Stepwise mutation of a nanobody against a HicB family antitoxin

The target was a type II toxin-antitoxin system HicB family antitoxin from Nitrososphaera sp., or possibly one domain of it.

Target sequence: MPVKVGKKTYTARVHHDKKEKYAYSGKCVELPAAITAGRTMDELKKNMKEAIQLVLKATKDVPSKPQLA

Starting nanobody, numbered sequentially: QVQLQESGGGLVQPGGSLRLSCAASGSSYPLPYMGWYRQDPGKGRELVALINKGGRTLYAGSVKGRFTISRDNAKNTVYLEMSSLKPEDTAVYYCNAADGLIPEDSTDFWGQGTQVTVSS

Predicted complex (target, then binder):
Amino acid sequence: MPVKVGKKTYTARVHHDKKEKYAYSGKCVELPAAITAGRTMDELKKNMKEAIQLVLKATKDVPSKPQLA
Amino acid sequence: QVQLQESGGGLVQPGGSLRLSCAASGSSYPLPYMGWYRQDPGKGRELVALINKGGRTLYAGSVKGRFTISRDNAKNTVYLEMSSLKPEDTAVYYCNAADGLIPEDSTDFWGQGTQVTVSS
């Protein structure tokens, strides 16, 4: 499943299990920490976009020294 | 514009707990991301926890299960509940906020830091 975030497209590996309340689960191939689920494919895609965005924020380079504004 | 003020740091014994707070001013809307970073002297600033506007969280592995991040969107305030504290958690803790969902389209804002010291 392709997931566009900004200028890049990410790959979500999707599993479907009819026995689960959240029947669709996904993991981003490029960003393995982005794992989520949904009741529908549309919900999973939305949740995966948010999970990817959060991982991208978490991996952004930060100042090595405190900066005064 | 956006200004962040941390509070709640201090000295605590190993196994103790602390609650950090950070209020954002200068924004009339909930910020897309709020979070906590920490830094030892002479080292880089490292992620502790992040939370988005909808409440989705991410934790550093070293704090997962011991720390809980939360936010109050009405107050534009983020919290870090720290439990089972260890000496290696000793650091200056910095509040962070970001005004965009994508790093290349976002500005980061930083607090001045609050010291947390875990020592017997």

All structures, and all reported gains and losses in binding, were computational estimates rather than measurements.

Step 1. With T57S/D108I, the binder was predicted to bind far less avidly than the starting design, which remained the baseline. D108 in CDR3 had formed salt bridges with target K57 and K60, whereas T57 in CDR2 had only grazed target L54. The variant could not be placed reliably. Removing a carboxylate from between two lysines was a plausible cost, although the mutations were not tested separately.

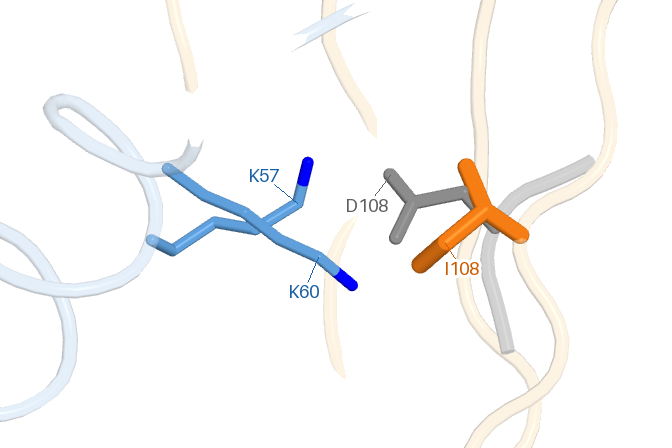
D108I overlaid on the baseline pose near target K57 and K60, with the old side chain in gray, the new one in orange and target residues in blue. The close-ups each come from a single predicted structure, whose polar contacts are dashed; only those that persist from model to model count as bonds in the text.

Step 2. As a result of R56I/D108E, predicted affinity fell. R56 in CDR2 had lain against target E50, A51 and L54 and formed a salt bridge with E50. Isoleucine could not supply that charge, while glutamate preserved the charge at binder position 108. No dependable model of the complex emerged, so the new contacts were unknown.

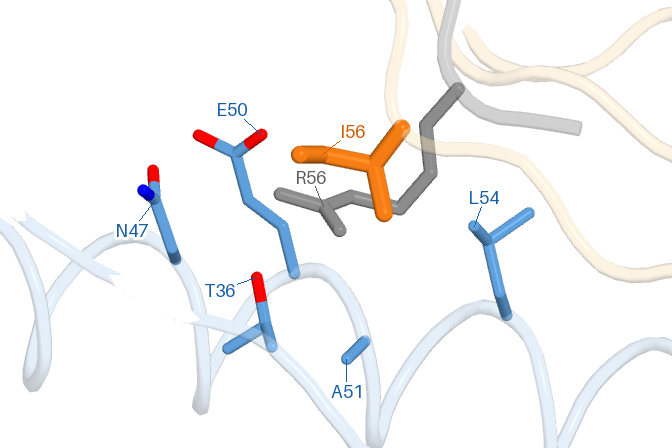
R56I beside target N47, E50, A51 and L54.

Step 3. Relative to the baseline, N96I/I102L was expected to bind far worse. In CDR3, N96 had hydrogen-bonded to target K57, and I102 had rested on target V5 and G6. An isoleucine side chain could not keep that hydrogen bond, but the variant's placement was too uncertain to trace the decline to either mutation.

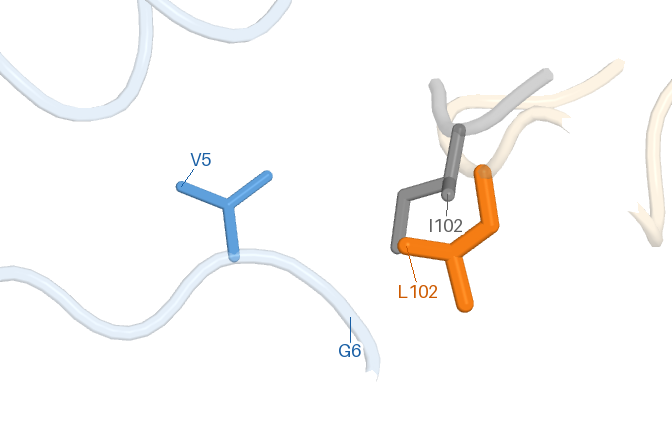
I102L overlaid on the baseline pose, with target V5 and G6.

Step 4. For L58Y/I102D, the prediction was an improvement, and both mutations entered the baseline. Y58 in CDR2 covered the same helical target residues as the leucine had (L54, V55 and A58), perhaps more fully with its broad ring. Binder position 102 exchanged nonpolar contact with target V5 and G6 for a hydrogen bond to target Q53. The gain came even though binder P103 and W110 no longer packed against target K60 and P63, respectively.

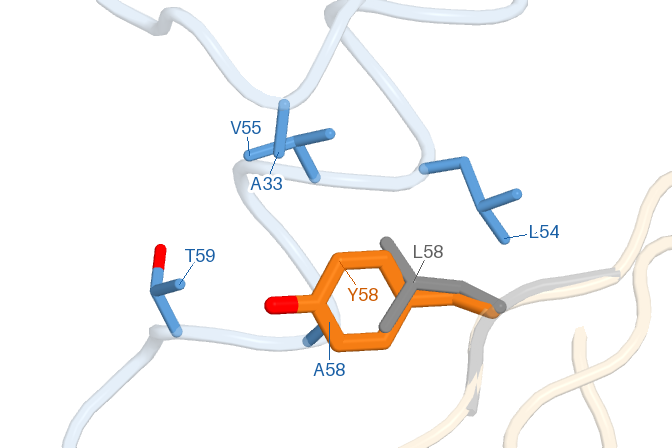
L58Y with target A33, L54, V55, A58 and T59.

Step 5. With Y33E/L101N, the binder was modelled as binding less avidly. E33 in CDR1 retained the tyrosine's contacts with target L54 and K57, and N101 in CDR3 settled against target Q53, which the leucine had only brushed. Binder Y37 lost its hydrogen bond to target K57. A carboxylate may have suited the nonpolar target L54 less well than a ring did, despite the nearby lysine.

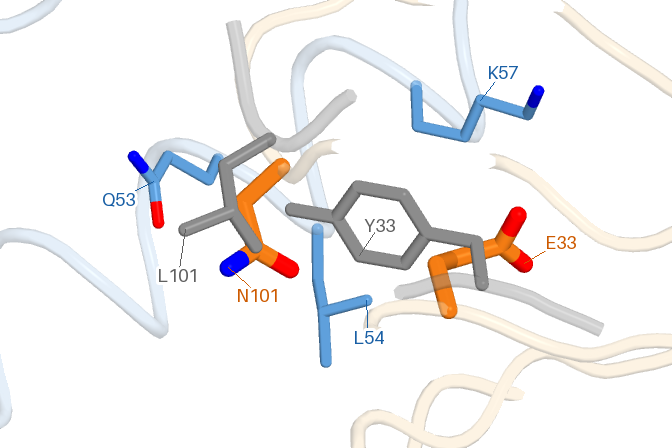
Y33E/L101N with target Q53, L54 and K57.

Step 6. As a result of L50N/E104R, much of the computed affinity was lost. L50 in CDR2 had spanned target L54, K57 and A58, but asparagine reached only L54. In CDR3, E104 had skimmed target G6 and K7, whereas R104 hydrogen-bonded to the backbone of target V5. The bond from binder D102 to target Q53 disappeared. Poorer hydrophobic coverage of the helix may have outweighed the new backbone bond.

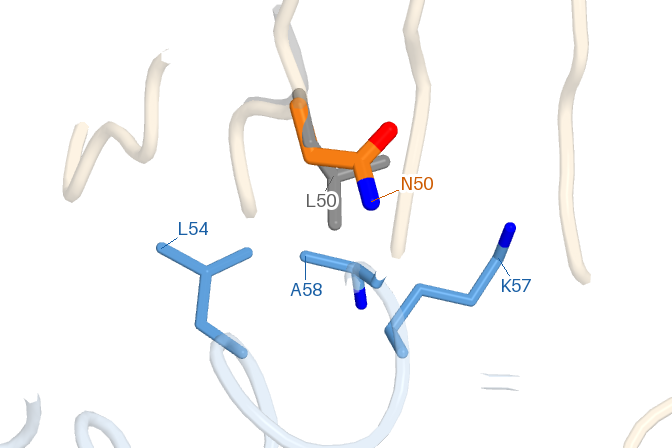
L50N with target L54, K57 and A58.

Step 7. Compared with the baseline, Y58V/D102L was predicted to bind worse. The small valine kept contact with target L54 but gave up V55 and A58. Binder L102 lost the aspartate's hydrogen bond to target Q53 and made only glancing contacts, and the bond from binder Y37 to target K57 was also absent. This was consistent with a preference for a large residue at 58, a polar one at 102, or both.

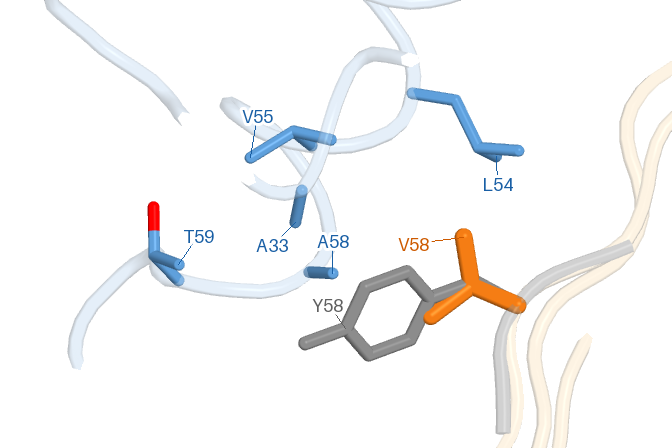
Y58V with target L54, V55 and A58.

Step 8. For N52L/D108G, the computed result was a large setback. N52 in CDR2 had been only marginally in contact with target E50 and L54, while binder D108 had paired with target K57 and K60. No reliable binding arrangement was found. Glycine removed the charge and may have loosened CDR3. The outcome resembled step 1, although a contribution from N52L could not be excluded.

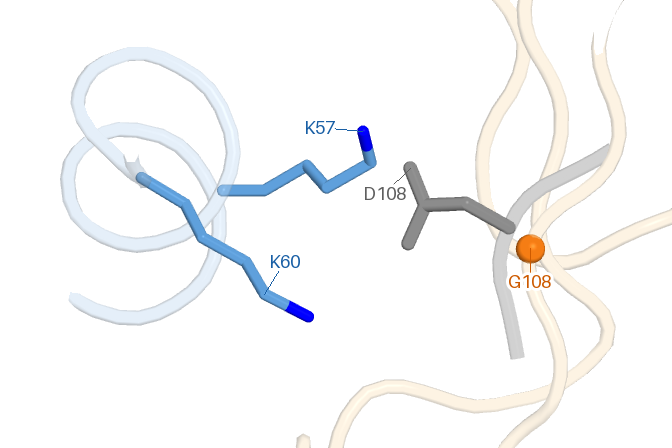
D108G overlaid on the baseline pose, with target K57 and K60.

Step 9. With L50H/R56H, the binder was expected to bind far less avidly. Binder L50 had covered target L54, K57 and A58, and binder R56 had supplied adjacent packing and the salt bridge to target E50. Histidine, more polar than leucine and mostly uncharged at neutral pH, was probably a poor substitute in either role. The variant could not be positioned well enough to check this.

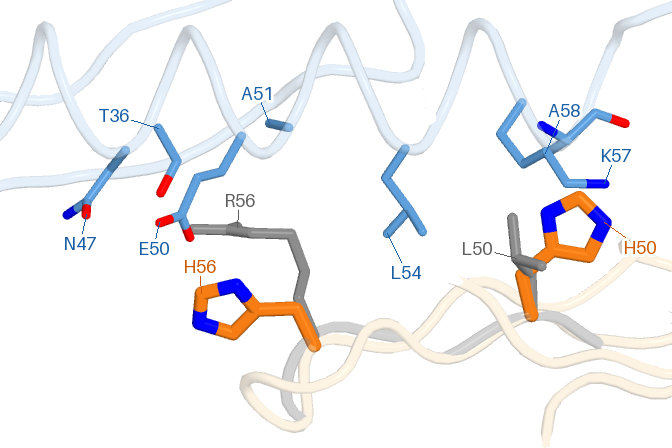
L50H/R56H overlaid on the baseline pose, with target E50, A51, L54, K57 and A58.

Step 10. As a result of L101F/P103R, modelled affinity declined. Binder position 101 went from light contact with target Q53 to packing against target L56 and K57. Binder P103 had rested on target L56, but the arginine scarcely reached target K60. Hydrogen bonds from binder Y37 and N96 to target K57, and from binder D102 to target Q53, were lost. Added bulk or removal of the rigid proline may have rearranged CDR3.

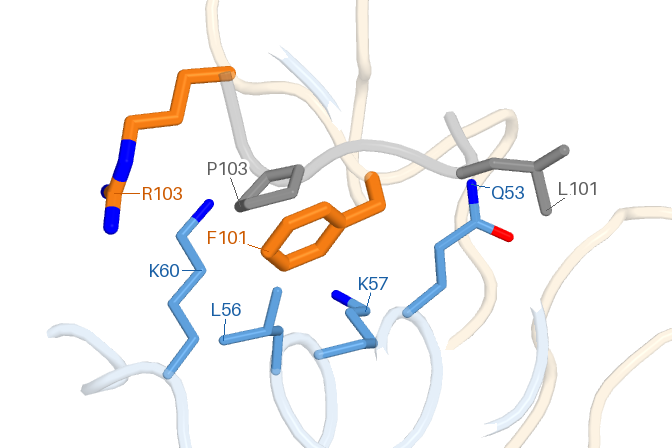
L101F/P103R with target Q53, L56, K57 and K60.

Step 11. Relative to the baseline, R56N/D108E was computed to bind worse. Binder E108 kept the salt bridges to target K57 and K60. Binder N56 only grazed target E50 and L54, without the arginine's packing or salt bridge. This suggested that length and positive charge mattered at 56, although D108E, also present in step 2, could have carried its own cost.

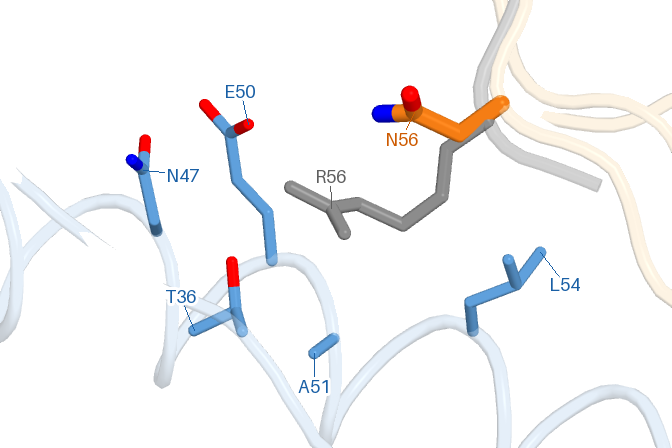
R56N with target N47, E50, A51 and L54.

Step 12. For Y58E/D108E, the prediction was a large setback. Binder E108 again paired with both target lysines. Binder E58 still touched target L54 and A58 but lost V55, and binder R56 lost its packing and salt bridge with target E50. The new acid at 58 probably matched the nonpolar patch poorly and may also have diverted the nearby arginine.

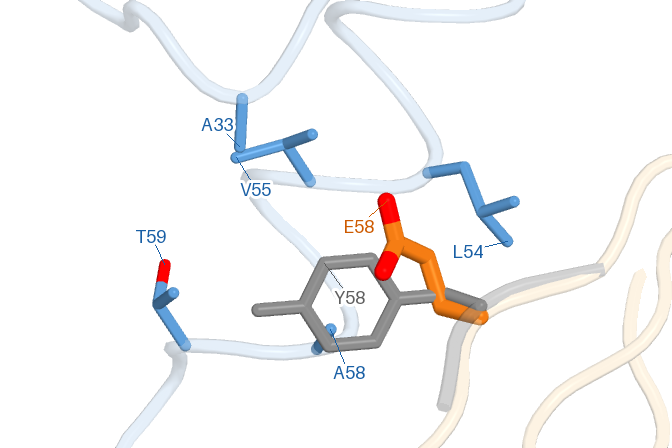
Y58E with target L54, V55 and A58.

Step 13. With Y33F/G54N/N96L, the binder was predicted to bind more avidly, and this variant became the baseline. Binder F33 kept the contacts with target L54 and K57 and added Q53. N54 in CDR2 hydrogen-bonded to target E50, where glycine had made no lasting contact. Binder L96 packed against target K57 in place of the asparagine's hydrogen bond. Elsewhere, binder Y37 lost its bond to that lysine, and binder D108 its bridge to target K60. Nonpolar packing along the hydrocarbon stem of K57 and the new bond to E50 may together have compensated.

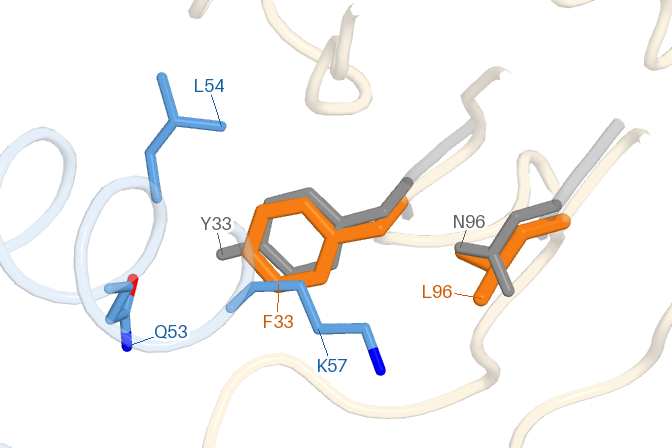
Y33F/N96L with target Q53, L54 and K57.

Step 14. As a result of Y58F/D102A, predicted affinity decreased. Binder F58 touched target L54, V55 and A58 just as tyrosine had. Binder A102 made no persistent contact, whereas aspartate had lain against target G6 and hydrogen-bonded to target Q53. The contacts pointed to position 102, but a role for the tyrosine hydroxyl remained possible.

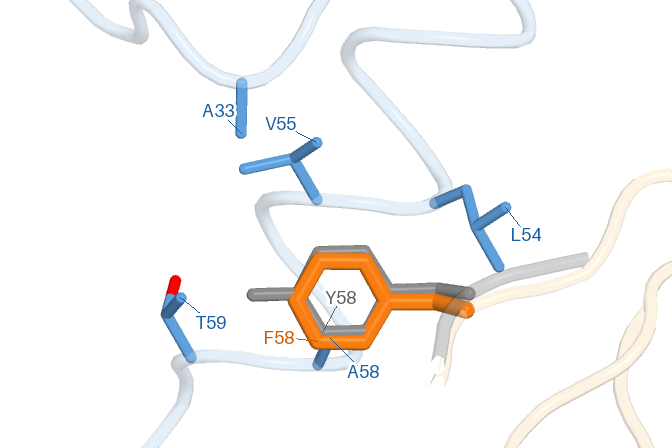
Y58F with target L54, V55 and A58.

Step 15. Relative to the baseline, Y29S/L101E was expected to bind better, and both mutations were carried forward. Neither tyrosine nor serine at CDR1 position 29 engaged the target steadily. Binder E101 only brushed target Q53, against which the leucine had packed. The contacts did not explain the gain, although longer-range attraction to the target's lysines was conceivable.

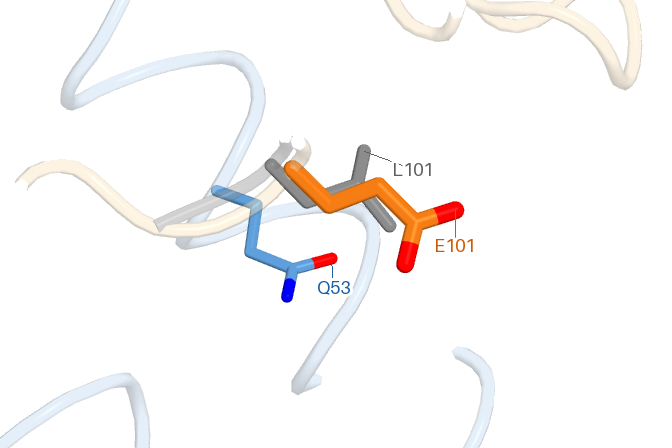
L101E with target Q53.

Step 16. For R56F/E101D, the modelled outcome was a setback. Binder F56 lay against target N47, E50 and A51. It lacked the arginine's salt bridge to target E50, hydrogen bond to the target N47 backbone and contact with target L54. Binder D101, like the glutamate, hardly touched target Q53, but neighbouring D102 lost its bond to that residue. Aromatic packing apparently did not make up for the lost polar interactions.

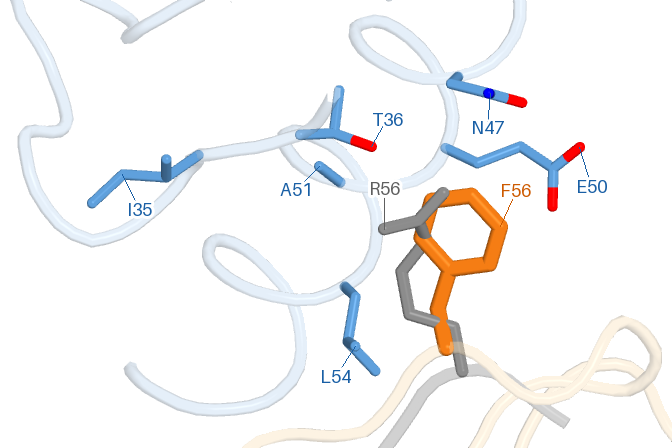
R56F with target N47, E50, A51 and L54.

Step 17. With Y58L/E101D, the binder was predicted to bind far less avidly. Leucine at binder position 58 retained target L54 and V55 but lost A58, and binder D101 remained peripheral. As in step 16, binder D102 lost its bond to target Q53 while binder P103 gained contact with target Q53 and K57. The shared E101D may therefore have shifted CDR3, adding to any cost of removing the tyrosine.

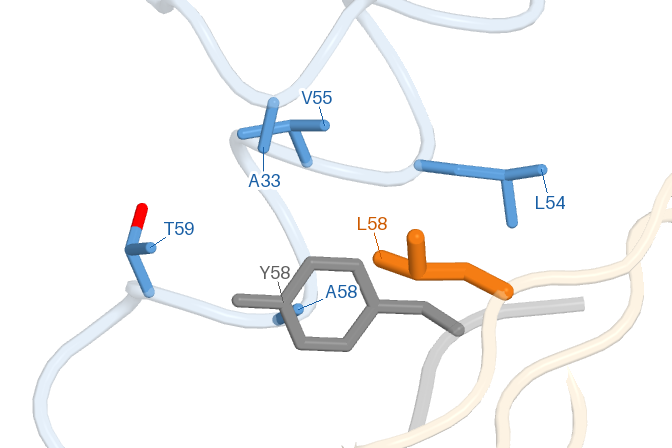
Y58L with target L54, V55 and A58.

The best design was that of step 15. It carried Y29S/Y33F/G54N/L58Y/N96L/L101E/I102D, had a confidently modelled interface and was predicted to bind far better than the starting nanobody.

Final sequence: QVQLQESGGGLVQPGGSLRLSCAASGSSSPLPFMGWYRQDPGKGRELVALINKNGRTYYAGSVKGRFTISRDNAKNTVYLEMSSLKPEDTAVYYCLAADGEDPEDSTDFWGQGTQVTVSS

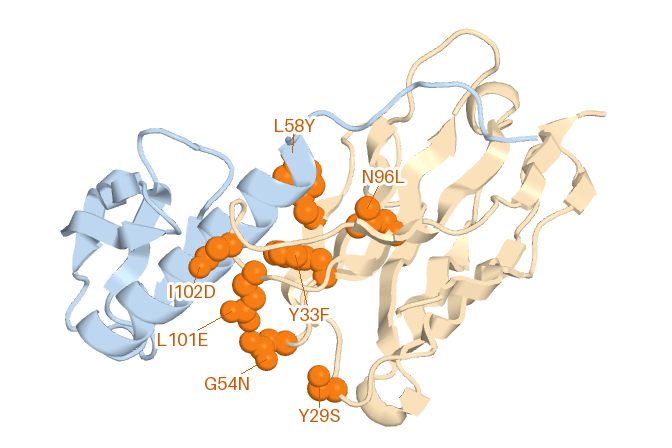
The final complex, with the target in pale blue, the binder in pale orange and side chains that differ from the start as orange spheres.

Because mutations were always combined, preferences at single positions were inferred. The predictions favored nonpolar and aromatic coverage of the target helix at L54, V55, K57 and A58, supplied by binder F33, L47, L50, Y58 and L96, with framework Y37, R45 and W110 against target V62. Around this core they favored complementary polar groups on the binder: a long, positive R56 and a hydrogen-bonding N54 facing target E50, D102 bonded to target Q53, and an acidic D108 paired with target K57. Binder P103 and E104 extended the interface to target L56 and the G6–K7 loop.

The predictions disfavored variants with polar residues at binder position 50, an acid at 33 or 58, a smaller aliphatic residue at 58, any tested replacement of R56, nonpolar replacements of D102, or no negative charge at 108. Conservative changes also called for caution, since every variant containing D108E or E101D was predicted to bind worse than its baseline.